Student: What surface does this antibody Fv cover on its target, a bacterial DUF2283 domain-containing protein?

The target is: MRVRFDQEADALYVRLDESPVVESEEIRPGVVLDLDQRGEIIGIEMLRIGQRLPTAELKRMEFHLE

The starting design is: VH: QVQLVQSGAEVKKPGSSVKVSCKASGGSLSTSTISWVRQAPGQGLEWMGWIDLFIGDKNYAQKFQGRVIITADESSNTAYMELNSLKSEDTAVYYCAKGRGFKDSNGKLVLDEDSFIWGQGTMVTVSS VL: DIVLTQTPLSLPVSLGDQASISCRSSQSFVGSLGNTFLHWYLQKPGQSPKLLIYKVSNRLSGVPDRFSGSGSGTDFTLKISRVEAEDLGVYFCSQEDNSGTVTFGAGTKLELK

Here is the predicted structure of the unmutated complex.
């Protein structure tokens, strides 16, 4: 899993798998899903992320295994 | 198949509050946007707000800002809308509606084709 | 907030007629990725609304192909090529803008003459 925060674009991208992206769909304004050949979600892009999250959390990431 | 089942009808007095529940079955709310829309008798649809459980953001219509609270409990797969300081003009059917999600009942990440589901509606009557 | 103006507010038809419903927005709400979140719903008496078309022209699975959506900018249209009894009810357009604000048109009642 790869996470990229682009401060200039105010965008967060999460790549779940390195398979080629076959199709993308914007399901809500500023939320895009990238799909592989099987229709599985392999990437998620969120625009205007600074408006969606508390400002203190944009540079911190926590992983919780359950 | 995803279904949204809302709590039952309520009769309230002016000045009180109401909390309507919206429980999902057959799918998870954790990757969905849940919207609340109301309809006064004989009137059109009025958006109240939404909550996005994946991103964790909310948005309220300006008309309801300060009176409406939209929440969700992921462990019970239930969304809630609370409307405070009720007035007779708040008499309406209140709907929850689910947008597209991307987590099926097995937890697999796929675009949910059973999107855009509405609950059955909850009648809230505000009378003195 | 973006105002959606539907015309006509009442549309009397005979079964088999072609029907056309207009939704006009007070301003453009095209997103940064070029998508327009303009949707059409049908509400039959005593029922919840049901989505027909999302993002201007995308027919939801199970919606008959006699329904079509079109438009761009501030002008959008729902067409029904041959009205059937099950199509009667109130049609609403809706939009979501880039700030996440949602508004609805006032509705168009499709009813028998």

Tutor: It covers several strands and the adjoining loops and helix, where hydrophobic target residues such as Ile27, Leu33, Ile41 and Ile44 lie among charged ones, including Glu25, Glu26, Arg28 and Arg52. All the structures and outcomes here are computed, with none measured. Numbering runs sequentially along each chain, and binder residues are marked VH or VL.

Student: What do VH F102R and L109I do in CDR-H3?

Tutor: This variant ranks worse than the start, which remains the running best. VH Phe102 sits against the target's Ile27, Leu33, Ile41 and Ile44, while VH Leu109 hydrogen-bonds to Ile41, backbone to backbone. The variant cannot be placed reliably. A charge in that oily patch is a plausible cause, though the two mutations aren't separated.

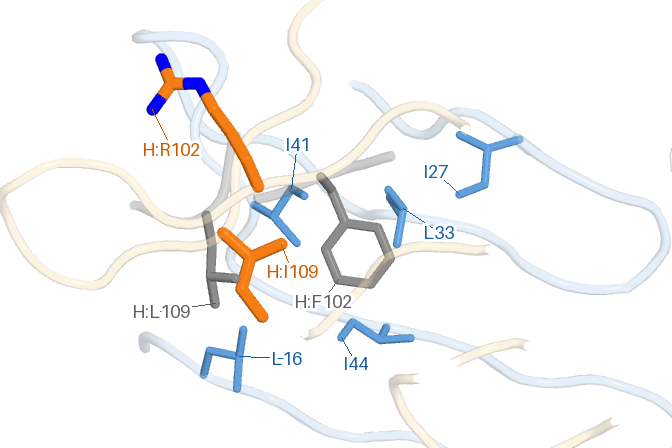
VH F102R and L109I beside target Ile27, Leu33, Ile41 and Ile44, with old side chains gray, new ones orange and target residues blue. In every panel, a dashed line is a polar contact in that particular model; the description keeps to bonds found in a majority of the models.

Student: And VL L33V, in CDR-L1?

Tutor: It is a far poorer predicted binder than the start. The leucine touches target Glu26 and Leu47, and with valine the binding geometry becomes uncertain. Perhaps the shorter side chain cannot reach enough of that surface.

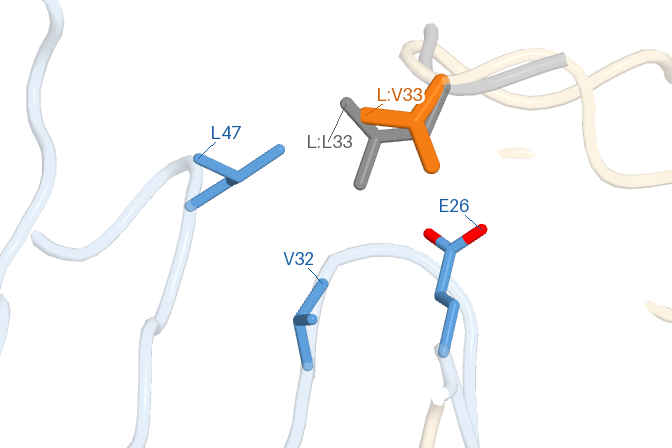
VL L33V overlaid on the earlier pose, near target Glu26, Val32 and Leu47.

Student: How about VH T33S, F54L and D104F together?

Tutor: They rank far better, giving a new running best. In CDR-H1, VH Ser33 settles against target Arg28, which threonine only grazes. In CDR-H2, VH Leu54 gives up phenylalanine's packing with target Ile44 and Met46, just brushing Val31 and Ile44. In CDR-H3, neither residue at VH 104 keeps a contact, but VH Arg100 gains packing with target Glu25 and Ile27. The smaller side chains may let the loops reseat, though no single mutation can take the credit.

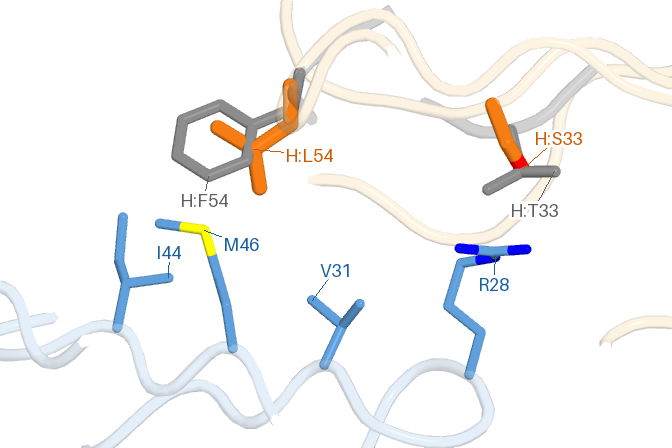
VH T33S and F54L with target Arg28, Val31, Ile44 and Met46.

Student: What happens if VH L109H is added?

Tutor: By the model, it is less likely to bind than the running best. Histidine keeps the backbone hydrogen bond to target Ile41 but loses leucine's packing there. Despite new contacts elsewhere, this spot seems to prefer a nonpolar side chain.

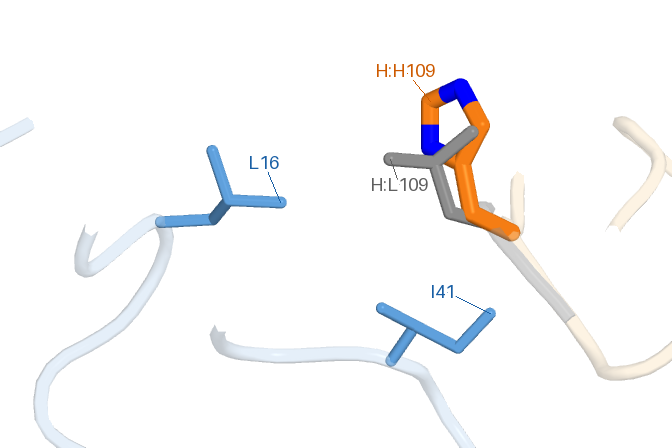
VH L109H next to target Leu16 and Ile41.

Student: What about VL N98W, in CDR-L3?

Tutor: That ranks worse. Either side chain lies against target Arg48, but packing with target Glu25, Glu26 and Leu47 is lost elsewhere, while a contact with Val32 appears. The bulky ring may nudge neighbouring loops out of position.

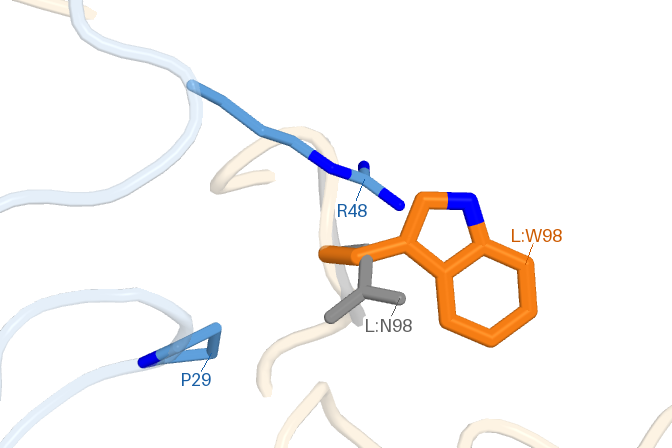
VL N98W beside target Pro29 and Arg48.

Student: Suppose VH L109I comes with VL N35Y and F37I.

Tutor: The result is a much poorer predicted binder. In the running best, VL Asn35 hydrogen-bonds to target Glu26, VL Phe37 spans target Glu26 through Pro29, and VH Leu109 holds Ile41. The variant has no dependable placement, so disruption of this close CDR-L1 fit is only a guess.

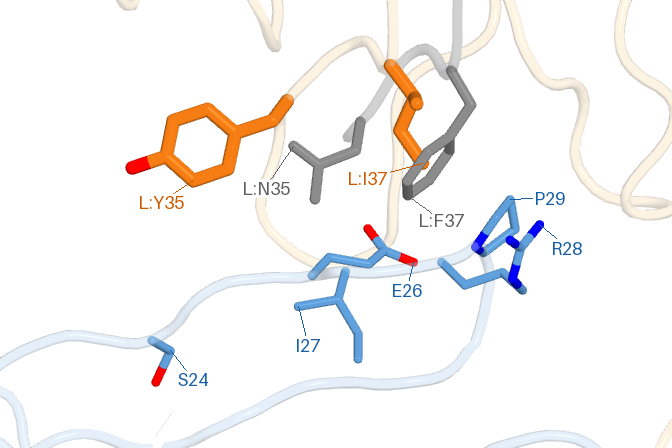
VL N35Y and F37I along target Glu26, Ile27, Arg28 and Pro29.

Student: And VH K108H and L109N with VL E96W?

Tutor: This combination ranks far worse. Beforehand, VH Lys108 touches target Glu40, VH Leu109 rests on Ile41, and VL Glu96 in CDR-L3 forms a salt bridge with Arg28. Where the variant sits is unclear, but losing both a hydrophobic side chain and a charge pair could be costly.

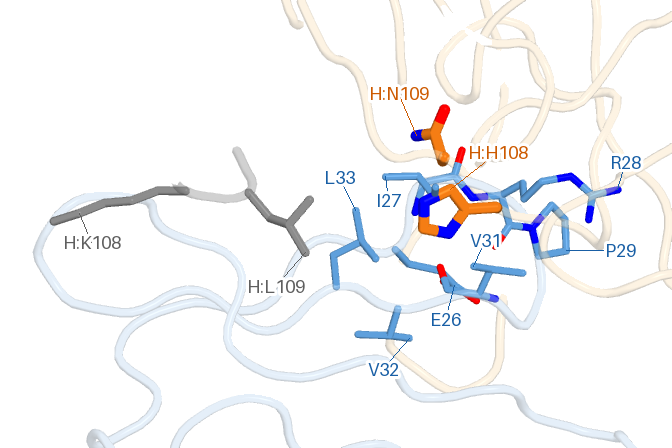
VH K108H and L109N overlaid on the earlier pose, with target residues including Glu26, Arg28 and Pro29.

Student: What does VL L33I do?

Tutor: It gives a better predicted binder and is carried forward. Isoleucine stays against target Glu26 and lets go of Leu47, while VH Ile55 picks up target Val31. Isoleucine branches like valine but is as large as leucine, so size and shape may both matter. The contacts alone don't explain the gain.

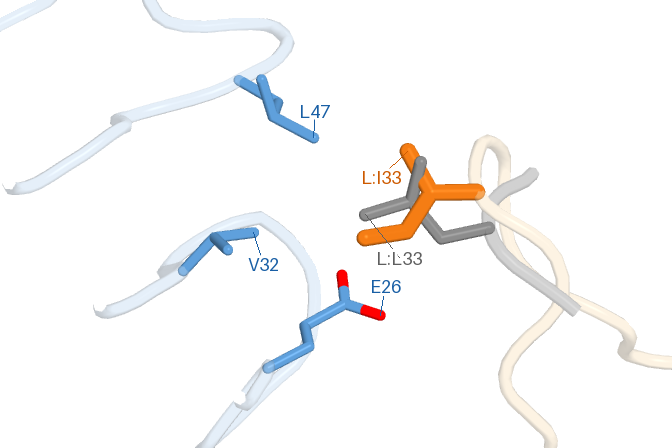
VL L33I near target Glu26, Val32 and Leu47.

Student: How does VH D52K fare, in CDR-H2?

Tutor: The model makes it far less likely to bind. VH Asp52 forms salt bridges with target Arg28 and Arg52. No trustworthy arrangement emerges with lysine, whose positive charge would presumably repel those arginines.

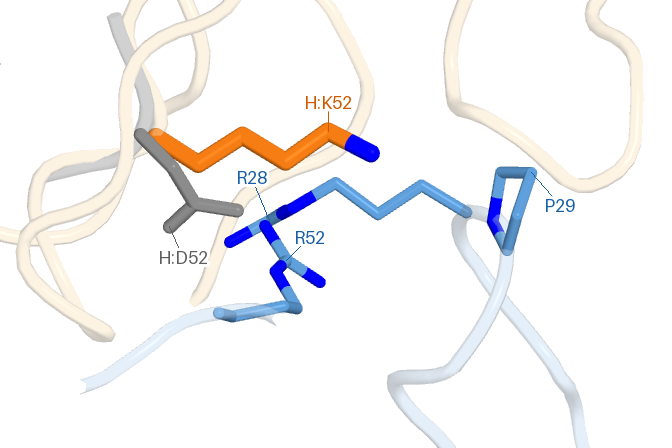
VH D52K overlaid on the earlier pose, with target Arg28, Pro29 and Arg52.

Student: What of VH D52E with VL F37W and K55I?

Tutor: They rank far worse. VH Glu52 keeps the negative charge, yet loses the salt bridges and hardly reaches target Arg28. In CDR-L2, VL Ile55 loses lysine's salt bridge to target Glu25 and its hydrogen bond to the Glu26 backbone. VL Trp37 covers the same residues as phenylalanine. The lost polar links are the likeliest explanation, although no mutation is isolated.

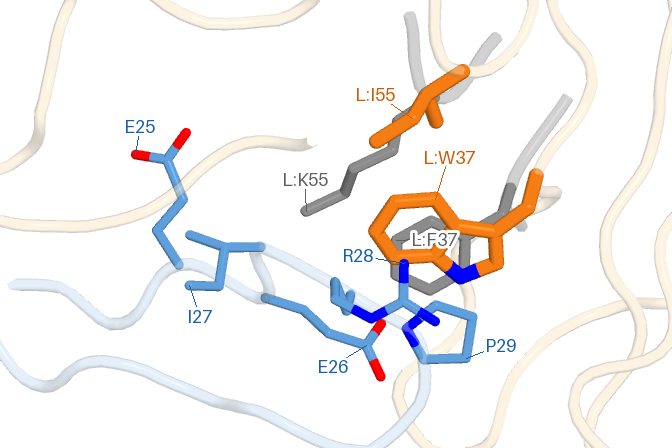
VL F37W and K55I along target Glu25 through Pro29.

Student: And VH S32T, S33G and L111Y?

Tutor: That is a far poorer predicted binder. Both CDR-H1 positions lose touch with target Arg28, as does the backbone of VH Thr31, and VH Asp52 loses its bridge to target Arg52. In CDR-H3, VH Tyr111 keeps leucine's contact with target Leu33 and adds a hydrogen bond to Glu25. This and other gains apparently cannot offset the losses around the arginines.

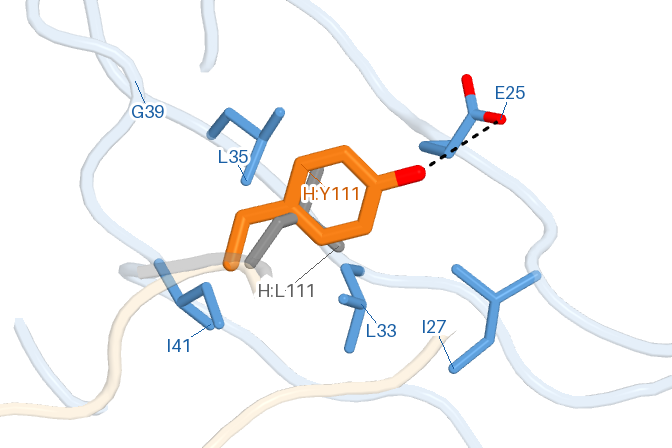
VH L111Y among target Glu25, Ile27, Leu33, Leu35 and Ile41.

Student: What comes of VH K58T and K108V?

Tutor: The pair ranks better and joins the running best. VH Lys108 forms a salt bridge with target Glu40 but also lies near the positive Arg38. Valine still touches Glu40, and removing the repulsion may be worth more than the bridge. VH 58, in CDR-H2, makes no lasting contact either way, though it could contribute indirectly.

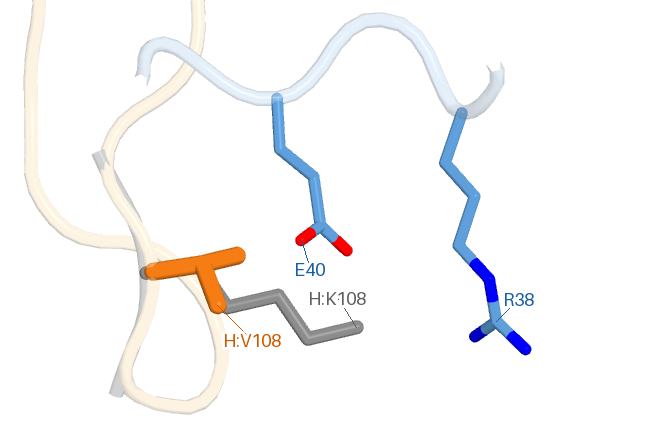
VH K108V beside target Arg38 and Glu40.

Student: How about VH G101A, in CDR-H3?

Tutor: Binding becomes much less likely, by the model. Glycine's faint contact with target Ile27 disappears, and VH Arg100 stops packing against Glu25. These are small changes for so large an effect, so the loop may need a backbone shape or tight clearance that glycine allows.

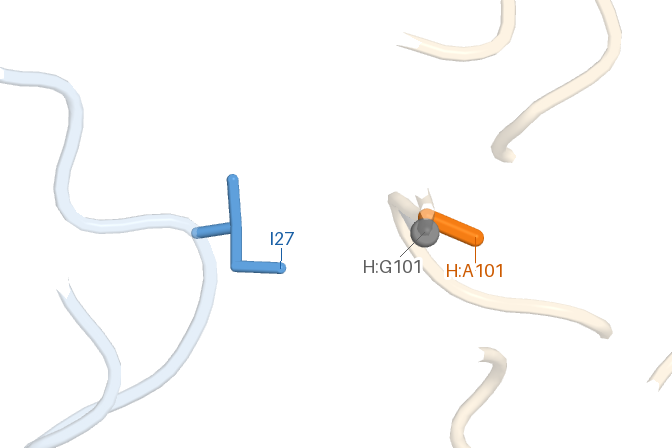
VH G101A next to target Ile27.

Student: And VL S32K with N35I, both in CDR-L1?

Tutor: This variant ranks worse. VL Ser32 hydrogen-bonds to target Arg48, whereas lysine makes no consistent contact, and VL Asn98 loses its bond to Arg48 too. VL Ile35 still touches target Glu26 but cannot hydrogen-bond as asparagine does. This charged edge seems to suit small, neutral polar groups.

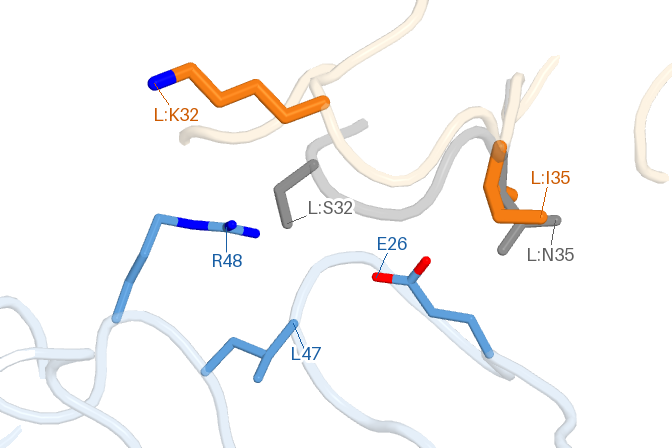
VL S32K and N35I with target Glu26, Leu47 and Arg48.

Student: What does VH F102Y change?

Tutor: It makes a far poorer predicted binder. Phenylalanine nestles among target Leu33, Ile41 and Ile44, while tyrosine keeps only Ile41. Contacts from CDR-H1 to target Arg28 and from VH Asp52 to Arg52 also go. The hydrophobic patch probably accommodates the hydroxyl badly, which would fit the earlier variant carrying arginine here.

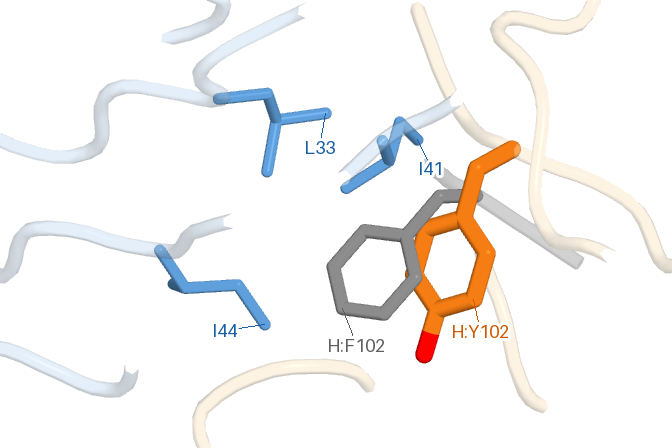
VH F102Y with target Leu33, Ile41 and Ile44.

Student: What about VH R100H and V110T, in the same loop?

Tutor: Together they rank far worse. VH Arg100 forms a salt bridge with target Glu25, hydrogen-bonds to Glu26 and Arg28, and lies against Ile27. Histidine retains just the Ile27 contact. VH 110 only skims the target before and after, so losing the long, charged arginine is the likelier cause, though unproven.

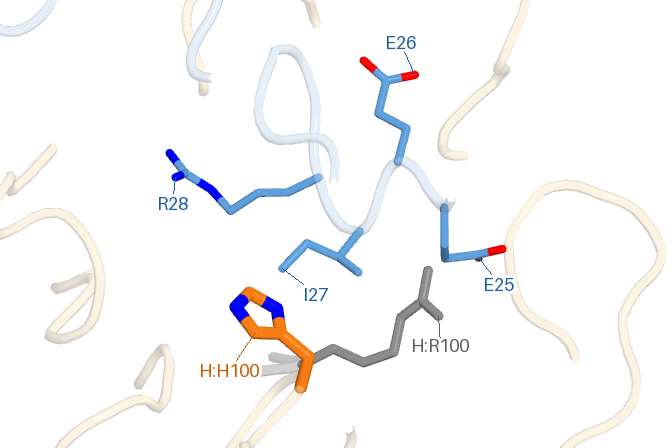
VH R100H beside target Glu25, Glu26, Ile27 and Arg28.

Student: And VH D57S, in CDR-H2?

Tutor: By the model, it is less likely to bind. Serine still touches target Arg52 but cannot replace aspartate's salt bridge, which suggests that the charge itself is useful.

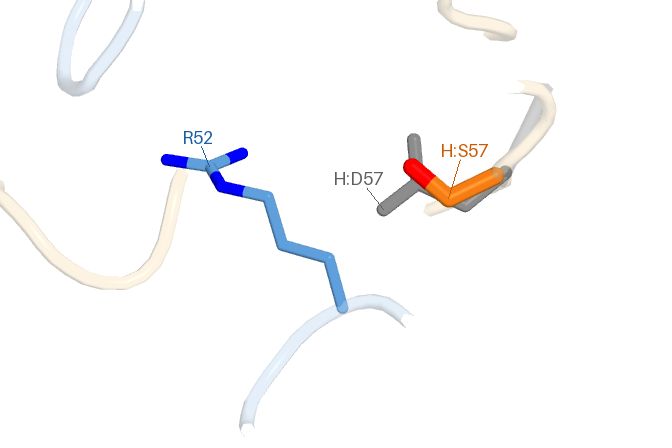
VH D57S next to target Arg52.

Student: How do VH L109S and VL I33L fare?

Tutor: They give a much poorer predicted binder. In the running best, VH Leu109 rests against target Leu16 and Ile41, and VL Ile33 against Glu26 and Val32. The variant's position is unresolved. It undoes an earlier gain in VL, and serine probably leaves the hydrophobic surface at Ile41 uncovered.

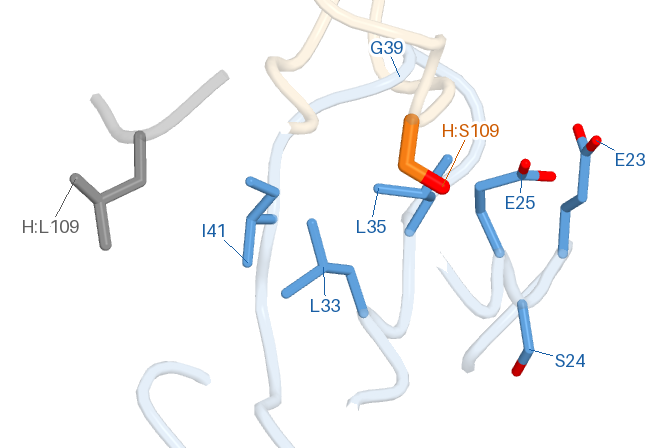
VH L109S overlaid on the earlier pose, with target residues including Leu33, Leu35 and Ile41.

Student: Which design is best overall?

Tutor: The one carrying VH T33S, F54L, K58T, D104F and K108V with VL L33I. It ranks far better than the start, and its interface is confidently predicted.

Its sequence is: VH: QVQLVQSGAEVKKPGSSVKVSCKASGGSLSTSSISWVRQAPGQGLEWMGWIDLLIGDTNYAQKFQGRVIITADESSNTAYMELNSLKSEDTAVYYCAKGRGFKFSNGVLVLDEDSFIWGQGTMVTVSS VL: DIVLTQTPLSLPVSLGDQASISCRSSQSFVGSIGNTFLHWYLQKPGQSPKLLIYKVSNRLSGVPDRFSGSGSGTDFTLKISRVEAEDLGVYFCSQEDNSGTVTFGAGTKLELK

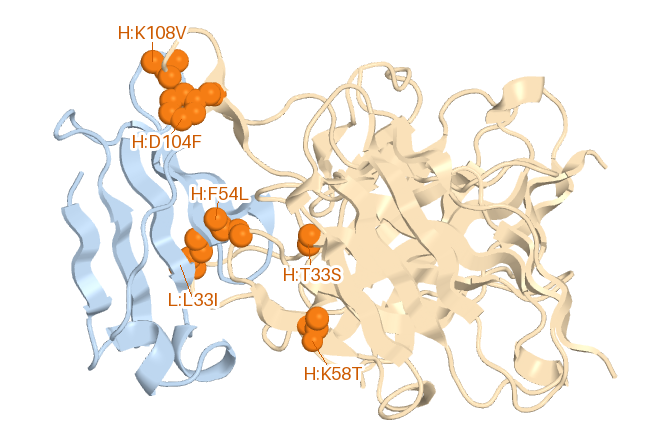
The whole final complex, with the target pale blue, the binder pale orange and side chains that differ from the start as orange spheres.

Student: So what does this target want from a binder?

Tutor: The predictions favor hydrophobic CDR-H3 contacts flanked by matched charges. VH Phe102 covers target Leu33, Ile41 and Ile44, VH Leu109 adds packing and a backbone bond at Ile41, and VH 101 does best as glycine. VH Asp52 and Asp57 meet the positive patch of target Arg28 and Arg52, while VH Arg100 and VL Lys55 pair with Glu25.

They also favor isoleucine at VL 33 and, on evidence from combined mutations, serine at VH 33, an uncharged valine at VH 108, small hydrogen-bonding residues at VL 32 and 35, and phenylalanine at VL 37. They disfavor polar groups at VH 102 or 109, a positive charge facing the target's arginines, tryptophan at VL 98 and a shortened side chain at VL 33.